# Shaping a nanobody interface against a DUF2147 protein

The target is a DUF2147 domain-containing protein from Pseudomonadota.

Target sequence: MKISLKSISVGVALSTLSVAAMAADPIVGTWQTYEDNQPKAQVQISQTGSTFTGKIVAGNTEKAKSFVGKTVLTGVKAQGNGKYAGKAKDPRWGFGLGANISVSGSTLTLSVPVKGSQTWKKIK

Starting nanobody, numbered sequentially along its chain: QVQLVESGGGLVQPGGSLRLSCAASGFTFSDYLMTWVRQAPGKGPEWIATIDDEEHIAYADSTKGRFTISRDNAKNTLYLQMTSLKPEDTALYYCARARFLVIDDDPFKYRGPGTQVTVSS

The predicted pose of the binder on its target:
Amino acid sequence: MKISLKSISVGVALSTLSVAAMAADPIVGTWQTYEDNQPKAQVQISQTGSTFTGKIVAGNTEKAKSFVGKTVLTGVKAQGNGKYAGKAKDPRWGFGLGANISVSGSTLTLSVPVKGSQTWKKIK
Amino acid sequence: QVQLVESGGGLVQPGGSLRLSCAASGFTFSDYLMTWVRQAPGKGPEWIATIDDEEHIAYADSTKGRFTISRDNAKNTLYLQMTSLKPEDTALYYCARARFLVIDDDPFKYRGPGTQVTVSS
Repeated sequence: MKISLKSISVGVALSTLSVAAMAADPIVGTWQTYEDNQPKAQVQISQTGSTFTGKIVAGNTEKAKSFVGKTVLTGVKAQGNGKYAGKAKDPRWGFGLGANISVSGSTLTLSVPVKGSQTWKKIK
Repeated sequence: QVQLVESGGGLVQPGGSLRLSCAASGFTFSDYLMTWVRQAPGKGPEWIATIDDEEHIAYADSTKGRFTISRDNAKNTLYLQMTSLKPEDTALYYCARARFLVIDDDPFKYRGPGTQVTVSS
């Protein structure tokens, strides 16, 4: 990763350092969840090393707001070609299951075992 | 129509064992997450264990090591083997067809009437 920067941010860091803008992994960002076609929560997916974590950062309902700060995706790792695997956790009950995630453009599809899939939309 | 009917509850001494069953109909049982939930008098519902369609299992900490969830897809039946029972396990036990990662709704809204387990010293 490289950035070309004049020392704008700091008197010393006028830089001659080259900075390449790196495209963030497509899964990184804030995603709107839906249940029965109704917006419910916003999940921020962030990266630490090779692992992605998803946390609720906003709710469209009072119940969803009560879960702000809860982790709903853990141990998520890229598998290539816009696919990821990890664990999805229920924010109320704490039970977690293996989940597969597919990202295409601004659409995230989260699949847990048969018949348990959701589609999220990127909002930031 | 989704139907779930629990059985196998009863009165048992501390340290005892029970096996709960849940007969399922009205849906393709093998395709769904199945869950045991319990509710003690005056308390909210408590998740016990979940088994998915590929038999991956998760347990609540309170019952881990004492309870075993299983399913028989040929008989459309969910089981909970309970051992080392304690008075704190006294509750109405429900079988549920679970919805996963629902934030605003009850993940266990498709459930049976429950079977009573009473552990009395």

Every complex described here is a computed model, and every binding outcome is a prediction rather than a measurement.

## CDR3 and the target's hydrophobic surface

The first design makes the binder mutation F100K and is predicted to impair binding. In the starting nanobody, our initial reference, this CDR3 phenylalanine rests against target A88, K89, F95, G96, L97 and V112. The lysine variant has no reliably modelled pose, but a charge probably suits this largely nonpolar patch poorly.

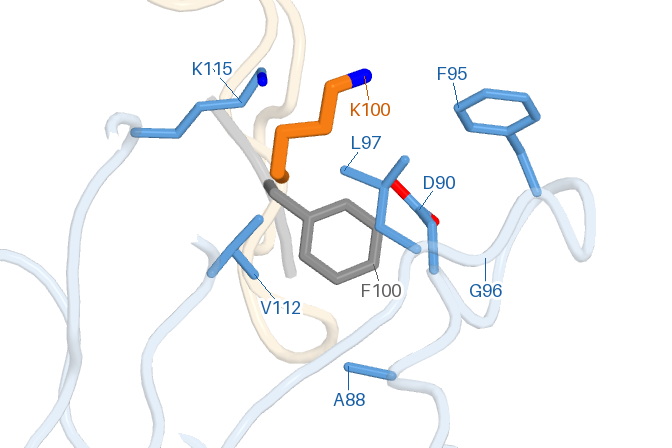
Binder F100K, with the old side chain in gray, the new one in orange, and target residues including F95, L97 and V112 in blue. These views use one predicted model apiece and draw its polar contacts as dashes; the text goes by what most predictions agree on, which may be fewer bonds.

At the same position, F100L is predicted to leave binding about the same. Leucine keeps contact with target F95 and L97, while binder L101 takes up target V112. A smaller hydrophobic side chain seems adequate, though the reference retains phenylalanine.

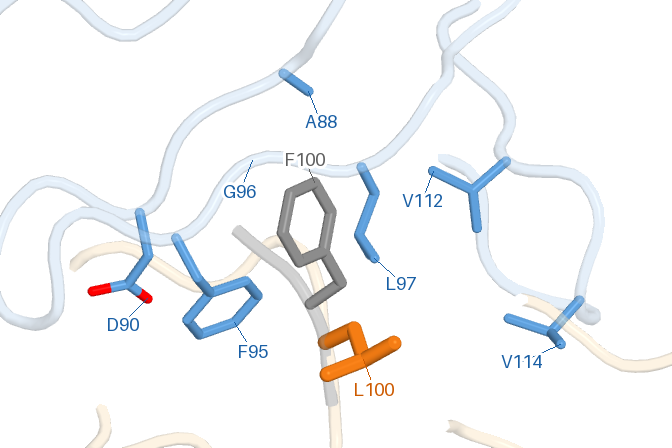
Binder F100L among target A88, F95, L97 and V112.

Combining R99Y with F108L in CDR3 is predicted to diminish binding. In the reference, binder R99 only grazes target D36, whereas binder F108 lies against target W93 and F95. Losing that aromatic packing is a plausible cost, but the variant's placement is uncertain and the two mutations cannot be separated.

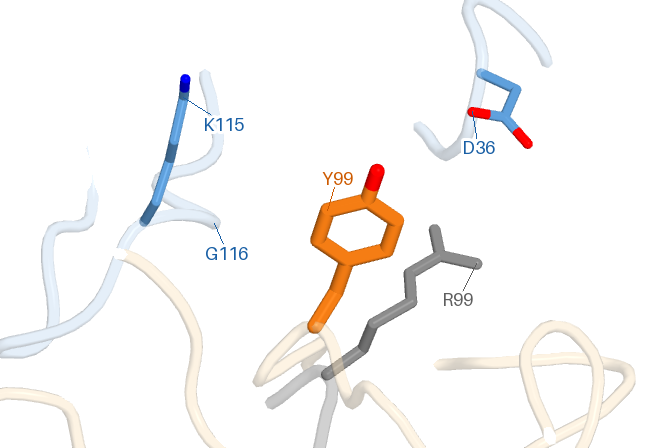
Binder R99Y with target D36, K115 and G116.

With D31Y in CDR1 and L101G in CDR3, predicted binding is essentially unchanged. Binder D31 only brushes target V114 and K115, and tyrosine finds no lasting partner. Glycine gives up leucine's packing against target V72 and L110, while elsewhere binder D53 gains a salt bridge to target K115. Such gains and losses may cancel, and neither mutation is kept.

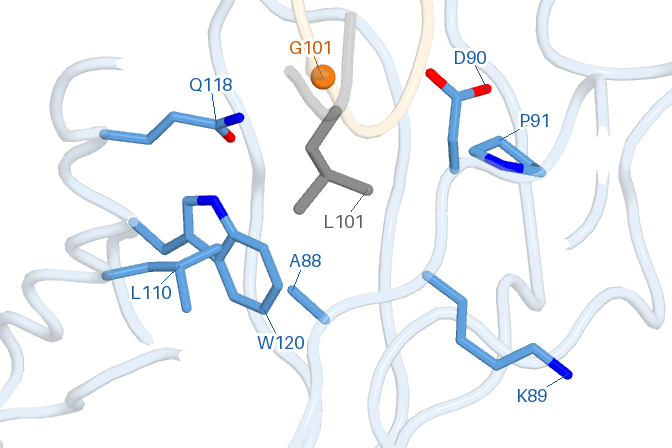
Binder L101G near target D90, L110 and Q118.

The CDR3 mutation P107N is predicted to improve binding greatly. Proline sits against target R92 and W93, yet asparagine makes no persistent contact. Instead, the nanobody shifts: its D31 and L33 engage target K115 and its T50 reaches target W93, although its F100 leaves target A88 and L97. Removing the rigid proline may let the loop settle differently. This design becomes the reference.

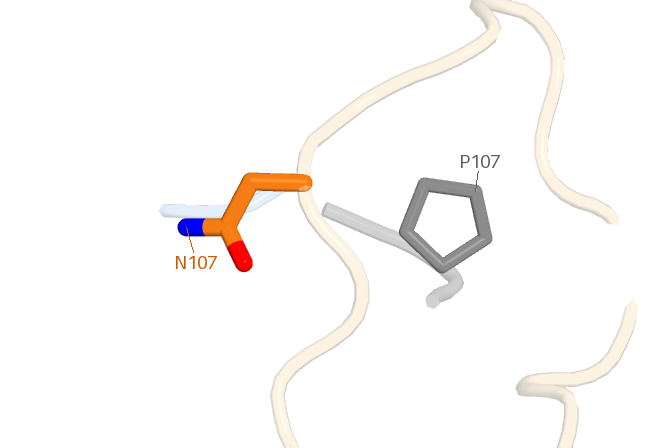
Binder P107N, with the old binder overlaid on the new pose and no target residue near enough to draw.

## Around target W93 and the acidic pair E35 and D36

A design carrying L33P in CDR1 and A98I in CDR3 is predicted to impair binding severely. Binder L33 touches target W93, L97 and K115, while binder A98 has no stable contact. Proline restricts the backbone and isoleucine adds bulk, but without a dependable pose the contacts cannot tell us which matters.

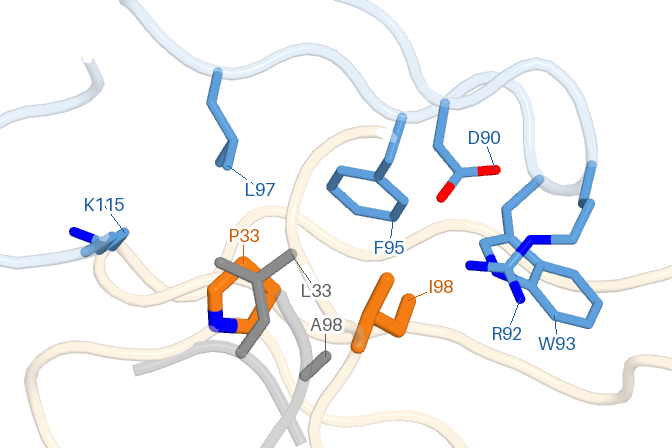
Binder L33P and A98I with target W93, F95, L97 and K115.

On its own, V102R in CDR3 is predicted to diminish binding. Valine's backbone hydrogen bonds to target D90 and R92. Arginine keeps the latter bond and adds salt bridges to target E35 and D36, but neighboring binder L101 loses its packing against target V72 and W120. The new charge pairs apparently fail to repay those losses.

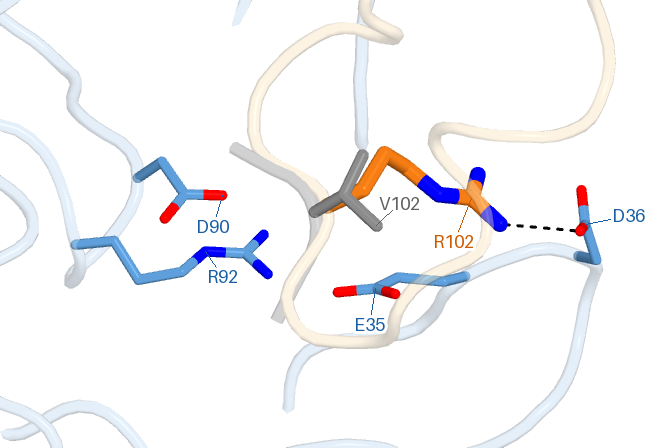
Binder V102R beside target E35, D36, D90 and R92.

Pairing V102R with H56Y in CDR2 is predicted to boost binding. Histidine contacts target F95, whereas tyrosine spans both F95 and L97, and the arginine again pairs with target D36. Because this design differs from the preceding one only by H56Y, tyrosine accounts for the recovery, probably by covering more hydrophobic surface. Both mutations join P107N in the reference.

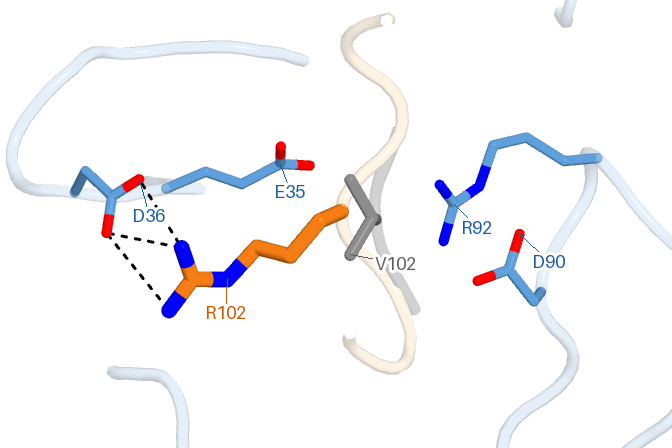
Binder V102R, in the design that also carries H56Y, with target E35, D36, D90 and R92.

## The CDR3 tip and the target helix

Together, I103N and D104R are predicted to impair binding heavily. Binder I103 nestles against A64 and F67 in a target helix and P91 in a target loop, while binder D104 forms a salt bridge with target K40. The variant cannot be placed with confidence. It plausibly suffers both from a polar group at a nonpolar site and from a positive charge facing lysine.

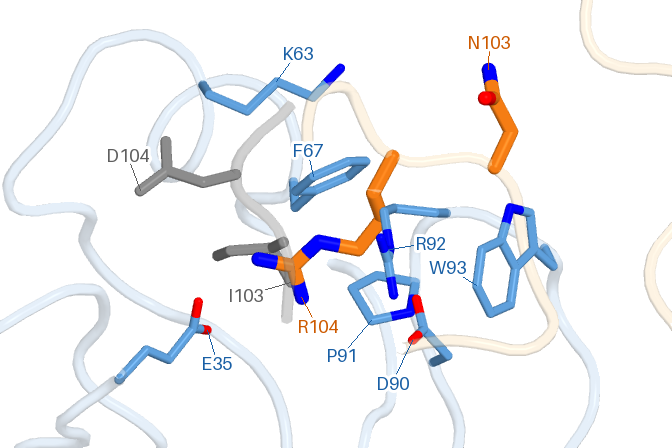
Binder I103N and D104R, overlaid on the reference pose, with target E35, K63, F67 and P91.

The combination of Y56F and I103N is also predicted to diminish binding sharply. Phenylalanine keeps target L97 but loses F95. Asparagine preserves the backbone hydrogen bond to target E35 but none of isoleucine's packing, and binder D104 loses its salt bridge. Both I103N designs suggest a need for a hydrophobic side chain here, although neither isolates that mutation.

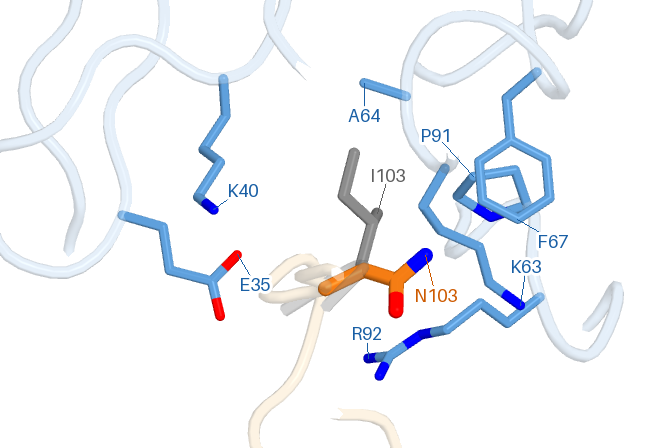
Binder I103N among target E35, A64, F67 and P91.

## The CDR loops around target F95, L97 and K115

In CDR1, L33W is predicted to impair binding strongly. Leucine fits against target W93, F95 and K115, while tryptophan meets target L97 and V112 in a shifted pose. Binder W47 and T50 both lose contact with target W93, suggesting that the large ring does not fit the reference arrangement.

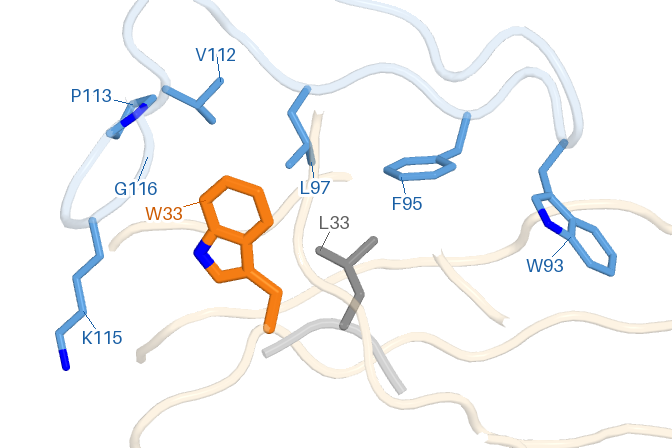
Binder L33W with target W93, F95, L97, V112 and K115.

Introducing D52Y in CDR2 and R99N in CDR3 makes little difference to predicted binding. Tyrosine exchanges aspartate's salt bridge to target K115 for packing against target L97, P113 and V114. Asparagine loses arginine's salt bridge to target D36 but keeps the backbone bond to target R92. Added packing may offset the lost charge pairs, and the reference stands.

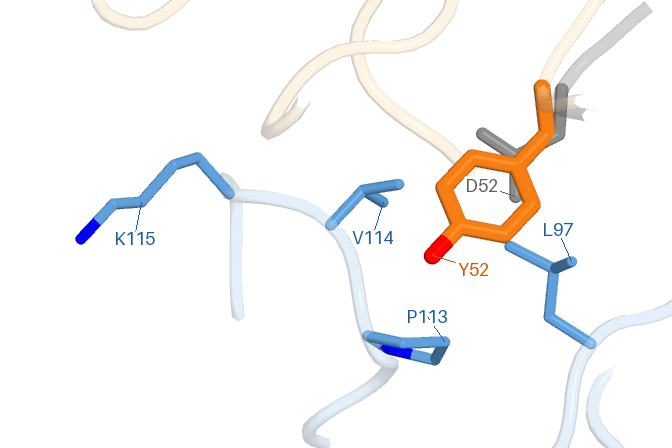
Binder D52Y beside target L97, P113, V114 and K115.

A design with D52F and I103E is predicted to diminish binding. Phenylalanine trades the salt bridge to target K115 for contact with target P113 and V114. Glutamate leaves isoleucine's nonpolar partners for target T61 and K63, and brings its negative charge close to target E35. Repulsion and lost packing could explain the result, though D52F may contribute.

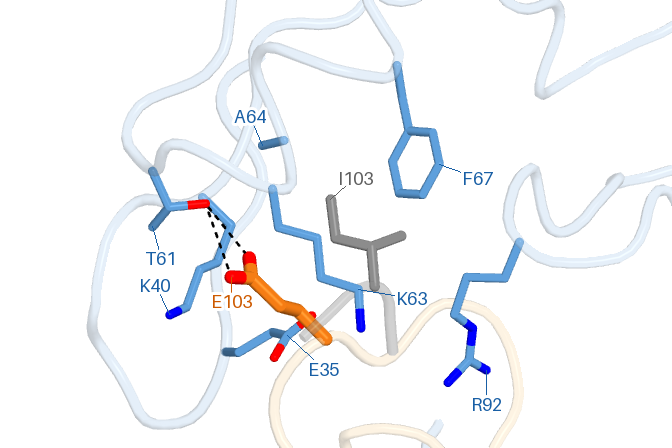
Binder I103E with target E35, T61, K63, A64 and F67.

Back in CDR3, F100Q is predicted to impair binding greatly. The reference phenylalanine is surrounded by target A88, K89, D90, L97, V112 and K115. Glutamine merely skims target V112 and K115 through Q118, and the pose shifts so that binder L33 and W47 lose target W93. As with lysine, a polar side chain seems unable to anchor this site.

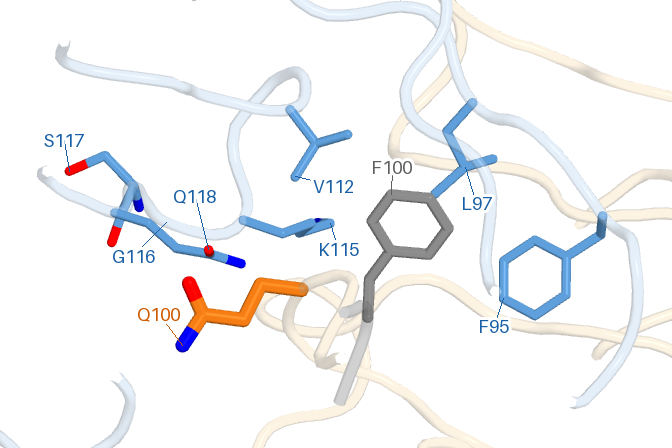
Binder F100Q near target L97, V112, K115 and Q118.

Combining L33P with D52L is predicted to improve binding. Proline retains contact with target W93 but gives up F95 and K115. The new leucine at binder position 52 covers both of those residues and target L97, in place of aspartate's salt bridge. The two positions appear to share out the surface, though neither mutation is tested alone. Both are kept.

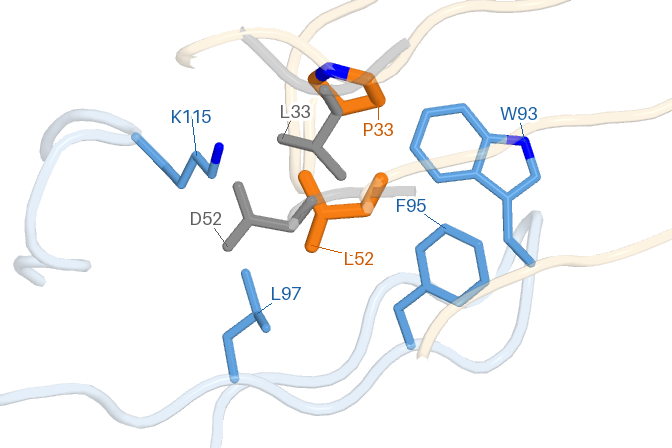
Binder D52L and L33P with target W93, F95, L97 and K115.

## The whole interface

The best design carries L33P, D52L, H56Y, V102R and P107N, which together are predicted to boost binding greatly over the starting nanobody.

Final sequence: QVQLVESGGGLVQPGGSLRLSCAASGFTFSDYPMTWVRQAPGKGPEWIATILDEEYIAYADSTKGRFTISRDNAKNTLYLQMTSLKPEDTALYYCARARFLRIDDDNFKYRGPGTQVTVSS

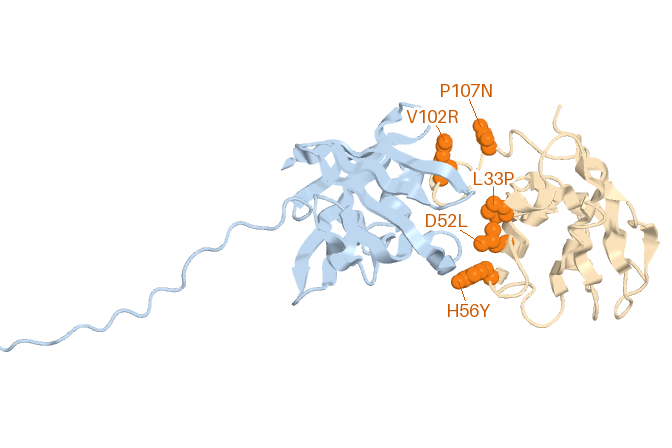
The final complex, with the target in pale blue, the binder in pale orange and side chains that differ from the start as orange spheres.

The predictions favor hydrophobic coverage of target W93, F95 and L97. Binder P33, W47, T50, A58 and A98 gather around the tryptophan, while binder L52, Y56 and F100 cover the other two. Binder position 100 accepts phenylalanine or, in the starting background, leucine, and position 56 does better with tyrosine than histidine. Asparagine is preferred to proline at binder position 107, apparently through its effect on the pose.

Along CDR3, the favored model makes backbone hydrogen bonds to target E35, D90, R92 and Q118. It also keeps the binder's nonpolar I103 against the target helix and its acidic D104 beside target K40.

The predictions argue against lysine or glutamine at binder position 100 and tryptophan at 33. Less certainly, since these come from paired mutations, they disfavor polar or acidic residues at 103 and charge reversal at 104. Extra salt bridges alone do not ensure better predicted binding, as V102R shows, and the contrasting L33P designs suggest judging each mutation together with the residues around it.